The target is an anti-sigma factor antagonist from Eubacteriales.

Target sequence: MLELQTIVKGTDRMIELIGELDIATVDKFKTSVEEARQGATALILNMEKLSFVDSTGVGGLLNVIKSLKNDNIDVKIRNLSAEVYEVFDLLGLPMLLGREVFEQRE

Starting nanobody, numbered sequentially along the chain: EVQLVESGGGLVQAGGSLRLSCAASGSISSKYTMGWYRQAPGKQRVVVASIASDGTTKYSNSVKGRFTISRDNAKNTVYLQMNSLKPEDTAVYYCWLLQADEGEYWGQGTQVTVSS

In silico complex, binder last:
């Protein structure tokens, strides 16, 4: 189960991910990003309430971030829990995406 | 495309060792992570160990200190040395590759069975 909420401020977008990013939900995530990116110059994926991610969810995330970067949209991942970050770290995402994509909590 | 071929699985007694190999062929980008997932009966497939193209290795807490991942760059082959095996390590082990440009690839899986 995944809920997505988009906050729009000018050309900035923040998408709140609530729940699980996996094979059952990755298409919903991709659709929400496609809608939010229209007119955007920056997009933040807020993962504070993301509780679980599987390999299919990670693959979808990689595709989305690469697509955003190819369109010159500044993309950041914010507020990862320690548990989800360990999965991302085990899969080498900071190296694959660039460490600059990952923000620490304010 | 990328193909991944695992080998080295089998039956071993608890406390024993096995070495898994995964040979990668095809078009592999300069930035990738390779590694191993395992899937025990009735469980979700979970990551066990990984090695990034920059040489960085990572391990799940369940295998730290017992398993070692390594890579032979000349052969595009990743190895998983599994020591001090426990019955709970029984699973199908999948070689896996993740590339920033092309997503993920999976091997066919190799069975590891650890008897008590």
């Amino acid at each position: 189960m995944l809920e997505l909420q988009t906050i729009v401020k000018g050309t900035d977008r923040m998408i709140e991910l609530i729940g699980e990013l996996d094979i059952a939900t990755v298409d919903k995530f991709k659709t929400s990003v496609e809608e939010a990116r229209q007119g955007a110059t920056a997009l933040i994926l807020n993962m504070e309430k993301l509780s679980f991610v599987d390999s299919t969810g990670v693959g979808g995330l990689l595709n989305v971030i690469k697509s955003l970067k190819n369109d010159n949209i500044d993309v950041k991942i914010r507020n990862l829990s320690a548990e989800v970050y360990e999965v991302f770290d085990l899969l080498g995402l900071p190296m694959l995406l660039g460490r600059e994509v990952f923000e620490q909590r304010e | 495309e990328v193909q991944l071929v695992e080998s080295g699985g089998g039956l071993v007694q608890a406390g024993g060792s096995l070495r898994l190999s995964c040979a990668a062929s095809g078009s592999i980008s300069s930035k990738y992570t390779m590694g191993w997932y395992r899937q025990a009966p009735g469980k979700q497939r979970v990551v066990v160990a990984s090695i990034a193209s920059d040489g960085t290795t990572k391990y799940s807490n369940s295998v730290k200190g017992r398993f070692t991942i390594s890579r032979d760059n000349a052969k595009n082959t990743v190895y998983l040395q599994m020591n001090s095996l426990k019955p709970e390590d029984t699973a199908v082990y999948y070689c896996w590759l993740l590339q920033a440009d092309e997503g993920e690839y999976w091997g066919q899986g190799t069975q590891v069975t650890v008897s008590s």

Every structure and effect on binding described here is a computed prediction, and none was measured.

## Round 1: CDR1 and CDR3

Carrying K31I, T33V and E104S, the modelled complex appeared far less stable than the starting design, which remained the baseline. In CDR1, K31 had rested against target M95 and T33 had hydrogen-bonded to the backbone of target L91. In CDR3, E104 had grazed target S55 and T56. The variant could not be placed reliably on the target, so no contacts explained the loss.

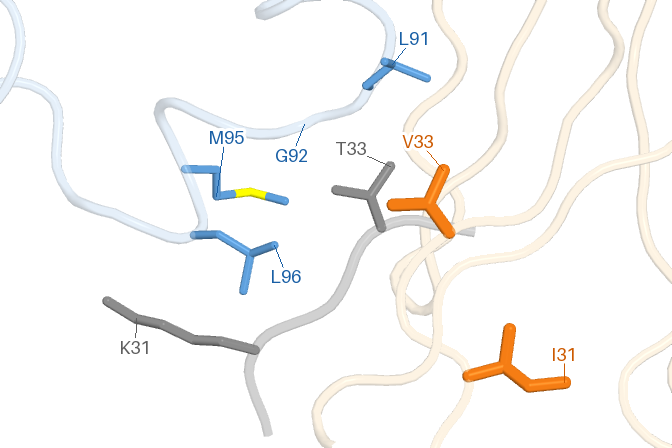
T33V and K31I near target L91, G92, M95 and L96, with old side chains gray, new ones orange and target residues blue. In every panel, a dashed line is a polar contact in that particular model; some don't hold up in repeat predictions, and the text doesn't count them.

## Round 2: Positions 33, 98 and 102

Taken together, T33V, L98F and E102G appeared to favor binding, and all three entered the baseline. V33 gave up threonine's hydrogen bond and lay against target G92 and L96, a plausible fit for a small nonpolar side chain. In CDR3, L98 had touched target L62 and L96, whereas F98 spread over V58, G59, L62 and L91. G102 replaced a glutamate with no lasting contact and brushed target L62, N63 and K66. Glycine may have let the loop settle closer, since the binder's A100 backbone gained a hydrogen bond to target K66.

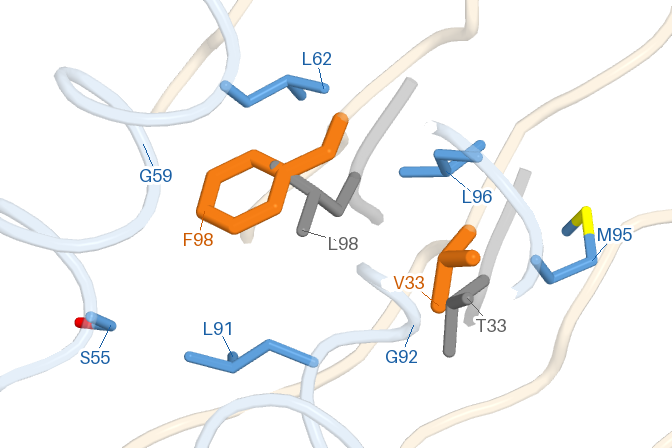
L98F and T33V among target G59, L62, L91, G92 and L96.

## Round 3: Positions 31, 33 and 102

For K31I, V33T and G102E, the predicted verdict was a large loss. I31 gave up lysine's hydrogen bond to the backbone of target M95 and only skimmed that residue. T33 recovered its bond to target L91, while E102 lost touch with the target and the binder's A100 no longer bonded to target K66. F98 was thus not enough to hold the earlier gain in this combination.

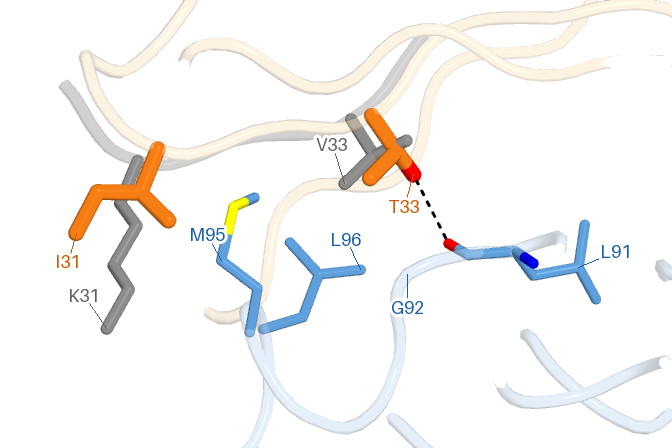
V33T and K31I beside target L91, G92, M95 and L96.

## Round 4: CDR2 and CDR3

The computed consequence of S50D, F98Y and A100D was greatly weakened binding. No dependable binding mode emerged. S50, in CDR2, had bonded to the backbone of target L90, F98 had covered a nonpolar patch, and A100 had reached target K66 through its backbone. Putting a charge or hydroxyl near leucines could be costly, though the contacts could not confirm this.

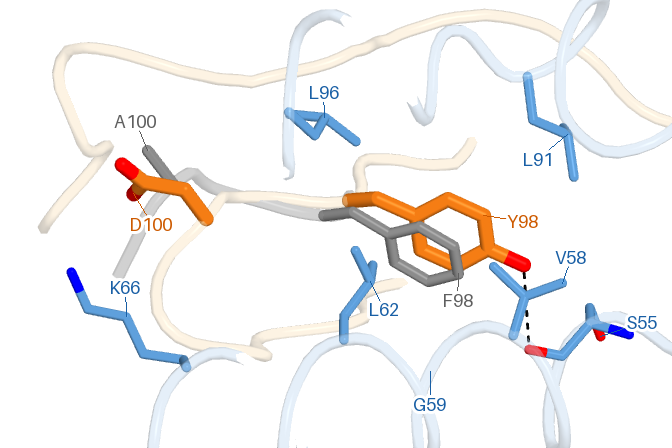
F98Y and A100D with target V58, L62, K66 and L91.

## Round 5: Positions 50 and 59

The S50T and Y59E variant was predicted to bind less tightly than the baseline. T50 kept the hydrogen bond to the backbone of target L90 and added nonpolar contact with that residue. E59 grazed the same leucine, as Y59 had. Farther away, the binder's R45 lost its bond to target T56 and F98 left target L91. The contacts at the changed positions did not explain the decline.

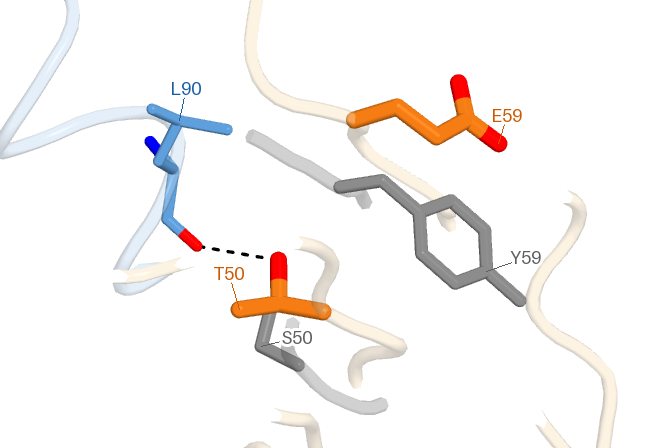
S50T and Y59E next to target L90.

## Round 6: Positions 98 and 100

With F98M and A100E, the modelled complex appeared more stable than the baseline, and both changes were carried forward. M98 kept target G59 and L62 but left V58 and L91. The binder's V33 and Y37 now reached target L91, and its W96 reached target S55, suggesting that flexible methionine let its neighbors seat better. E100 lost the backbone bond to target K66 and only brushed L62, K66 and L96. Its charge might complement that lysine, but no salt bridge appeared, and neither change was tested alone.

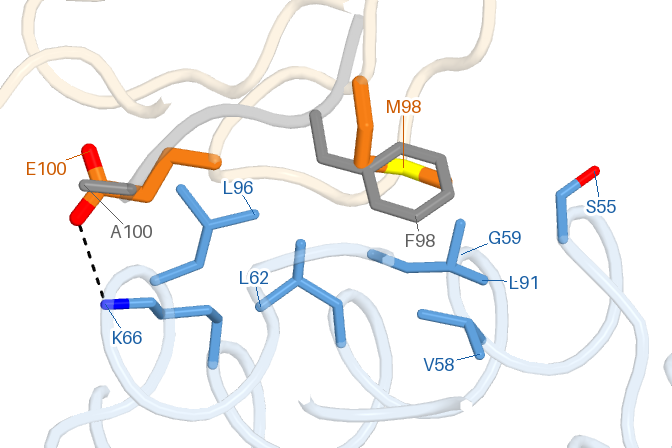
F98M and A100E near target G59, L62, K66 and L91.

## Round 7: Positions 58, 100 and 104

As a set, K58H, E100V and E104L appeared to disfavor binding strongly. In CDR2, H58 still hydrogen-bonded to target D89 but lacked lysine's salt bridge. V100 remained at the fringe, near target K66 and L96. L104 lay against target S55 but could not reproduce glutamate's hydrogen bonds to S55 and T56. Losing polar pairings at both sites was a plausible cause.

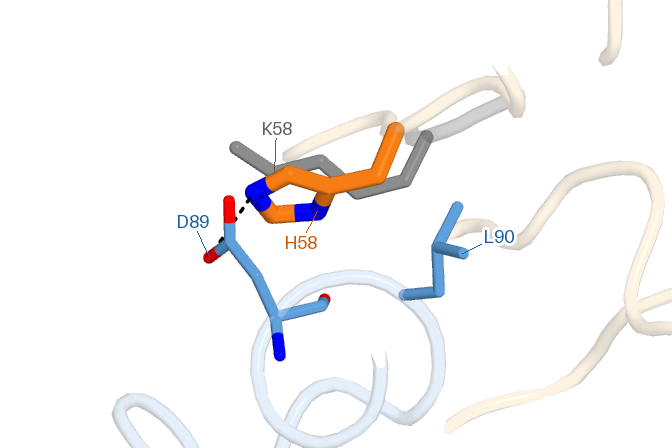
K58H facing target D89 and L90.

## Round 8: Positions 54, 58 and 104

The computed verdict on D54G, K58R and E104G was a heavy loss. R58 preserved the salt bridge to target D89 and added a bond to its backbone. G54 dropped only a faint contact with target M95, whereas G104 abandoned the bonds to target S55 and T56. The binder's Y37 also left target L91, and W96 left target S55. Keeping the salt bridge was evidently not sufficient.

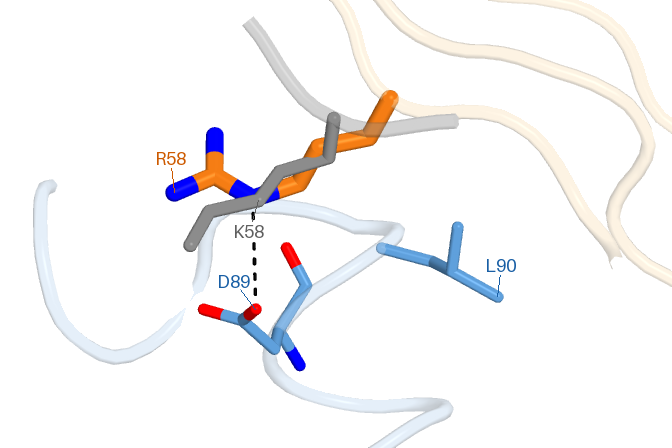
K58R alongside target D89 and L90.

## Round 9: Positions 31, 100 and 104

K31L, E100D and E104A resulted in weaker predicted binding. L31 touched target M95 as lysine had, and D100 made a backbone bond to target K66. A104 rested on target G59, with no side-chain group to bond to S55 or T56. The binder's V33 and Y37 both slipped off target L91, so the new bond may not have repaid what was lost.

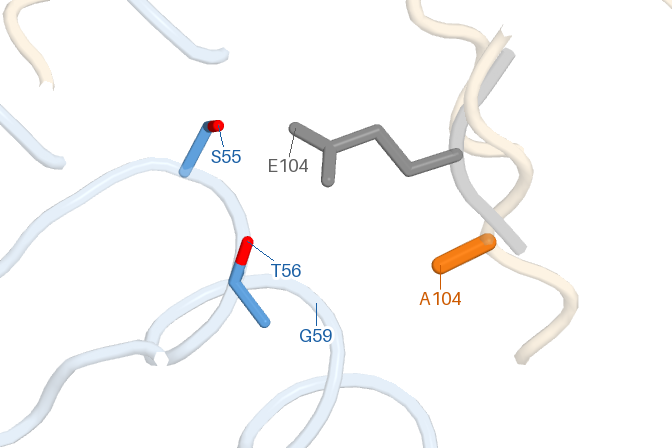
E104A near target S55, T56 and G59.

## Round 10: Positions 50 and 96

The S50Y and W96I variant was expected to bind far less tightly than the baseline. It found no convincing position on the target. Tyrosine may have crowded the spot where S50 met the backbone of target L90, while isoleucine offered less surface than the CDR3 tryptophan that had spanned target S55 and L91. Both explanations remained conjecture.

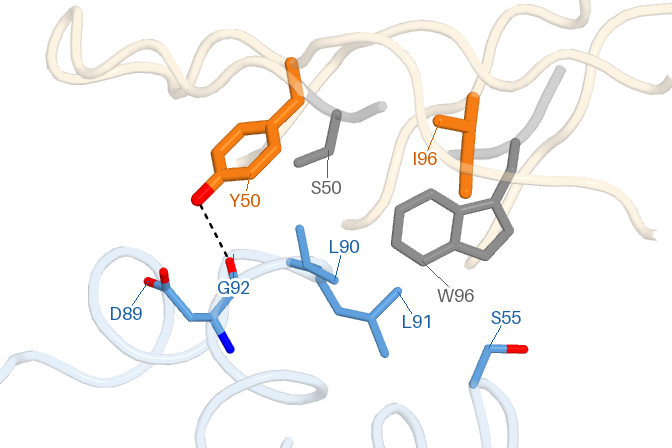
S50Y and W96I with target S55, L90 and L91.

## Round 11: Three CDR3 positions

Carrying M98F, D101E and E104R, the modelled complex appeared much less stable than the baseline. F98 shifted from target G59 and L62 to S55, V58 and L91. E101 lost the backbone hydrogen bond that D101 had made to target N63. R104 gave up the bonds to target S55 and T56 and brought positive charge near target K30, which probably repelled it. Phenylalanine had been part of an earlier gain, so it could not simply be blamed.

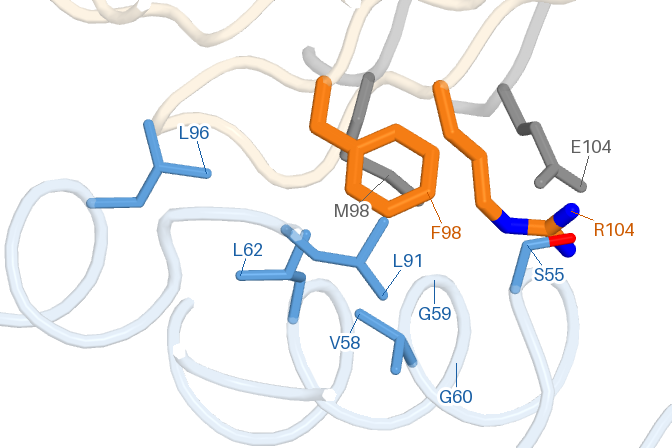
M98F and E104R among target S55, V58, G59, L62 and L91.

## Round 12: Positions 101 and 102

Together, D101E and G102K appeared to disfavor binding sharply. Neither new residue held a lasting contact, whereas D101 had bonded to target N63 and G102 had skimmed G59, L62 and N63. Because the lost bond came from the binder's backbone, an altered loop shape seemed a likely explanation.

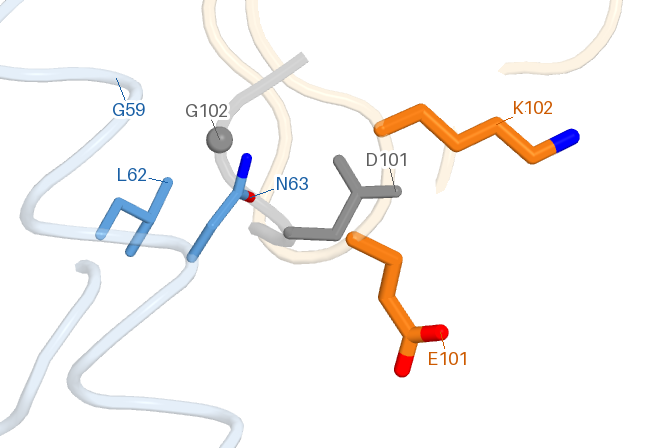
D101E and G102K opposite target G59, L62 and N63.

## Round 13: Positions 33 and 50

For V33I and S50D, the prediction was a loss. The larger I33 kept target G92 and L96 but traded L91 for M95. D50 lost the bond to the backbone of target L90, and the binder's K58 no longer lay against target D89 and L90. Aspartate normally cannot donate a hydrogen bond, which may have made it a poor substitute for serine here.

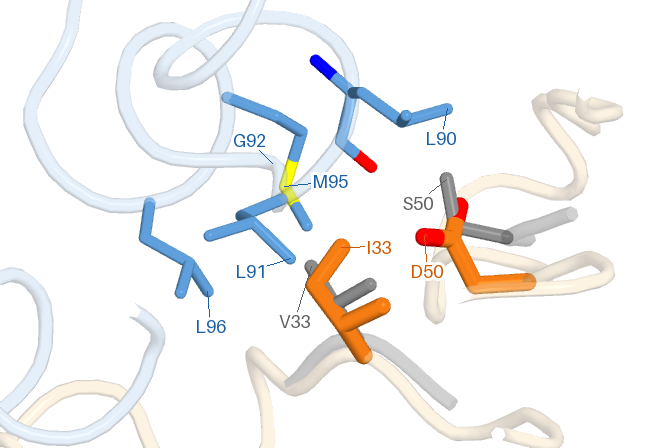
V33I and S50D beside target L90, L91, G92, M95 and L96.

## Round 14: Positions 50 and 100

The modelled consequence of S50P and E100L was much weaker binding. P50 touched target L90 without hydrogen-bonding to it, and L100 made firmer contact with target L96 than glutamate had. Meanwhile, the binder's V47 left target L91 and W96 left target S55. Proline may have distorted its strand, outweighing any benefit from the added nonpolar contact.

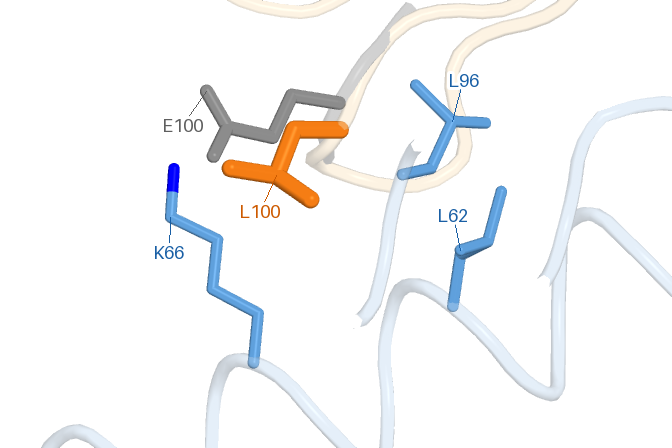
E100L near target L62, K66 and L96.

## Round 15: Positions 31, 50 and 52

The K31R, S50G and A52R variant was predicted to bind far more weakly than the baseline. R31 bonded to the backbone of target M95. R52, in CDR2, kept alanine's contact with that methionine and bonded to the backbone of target D89. G50 lost serine's bond to target L90. The new bonds did not compensate, perhaps because arginines are costly to immobilize and strip of water.

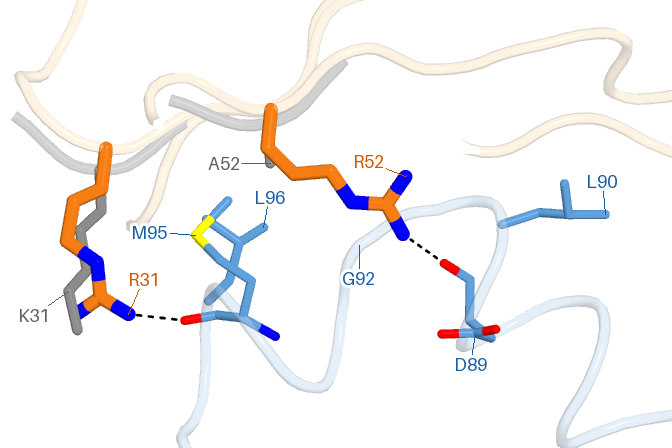
K31R and A52R with target D89, L90, M95 and L96.

## Round 16: Positions 59 and 102

With Y59V and G102Q, the modelled complex appeared far less stable than the baseline. V59 grazed target L90 much as tyrosine had. Q102 lost glycine's light contacts, and the neighboring D101 lost its backbone bond to target N63. Glutamate, lysine and glutamine at 102 had now all failed to hold contact, suggesting that the loop depended on glycine's small size or flexibility.

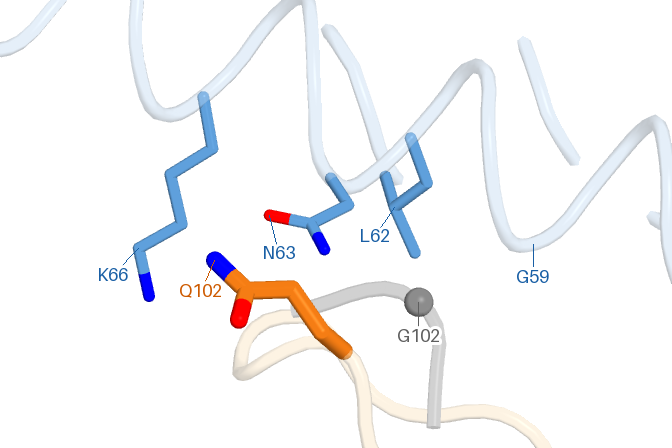
G102Q opposite target G59, L62, N63 and K66.

## Round 17: Three CDR2 positions

In combination, S50V, A52S and K58Y appeared to disfavor binding. V50 lacked the hydroxyl to bond to target L90, and the more polar S52 only brushed target M95, where alanine had sat firmly. Y58 kept contact with target L90 but forfeited the salt bridge to D89. The binder's V33 also withdrew from target L91 and G92.

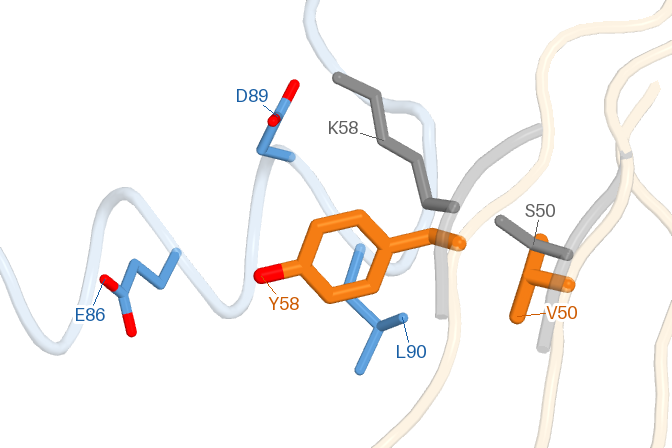
K58Y and S50V near target E86, D89 and L90.

## What the predictions favored

The best design came from round 6 and carried T33V, L98M, A100E and E102G. Its predicted binding was far better than the start's, although confidence in its interface was only moderate.

Final sequence: EVQLVESGGGLVQAGGSLRLSCAASGSISSKYVMGWYRQAPGKQRVVVASIASDGTTKYSNSVKGRFTISRDNAKNTVYLQMNSLKPEDTAVYYCWLMQEDGGEYWGQGTQVTVSS

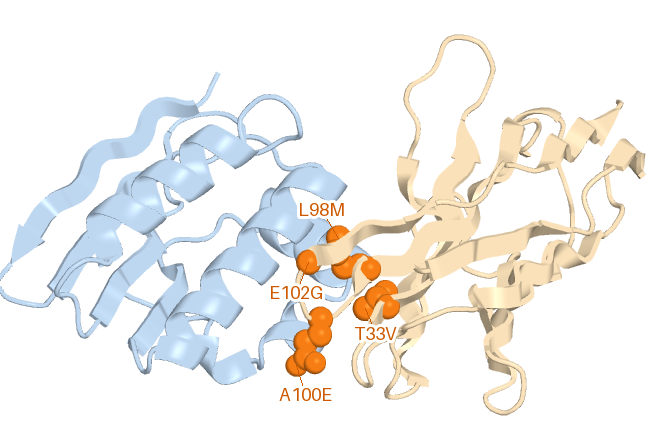
The whole final complex, with the target pale blue, the binder pale orange and side chains differing from the start as orange spheres.

The predictions favored nonpolar cover for the largely helical patch formed by target L62, L90, L91, M95 and L96. The binder supplied it with a small valine at 33, alanine at 52, flexible methionine at 98, tryptophan at 96, and framework residues Y37 and V47. K31 also lay against target M95.

Around that patch, they favored specific polar partners: serine at 50 for the backbone of target L90, lysine at 58 for target D89, and glutamate at 104 for target S55 and T56. Aspartate at 101 followed by glycine at 102 seemed to hold the CDR3 backbone against target N63. E100 touched the target only lightly, and its role remained uncertain.

Every variant replacing S50 or E104 was predicted to do worse, as was every one putting a side chain back at 102. The predictions also argued against positive charge near target K30 and against trading these polar pairings for extra nonpolar contact. Since every round combined changes, these preferences were inferences from recurring patterns, and no single change's effect was isolated.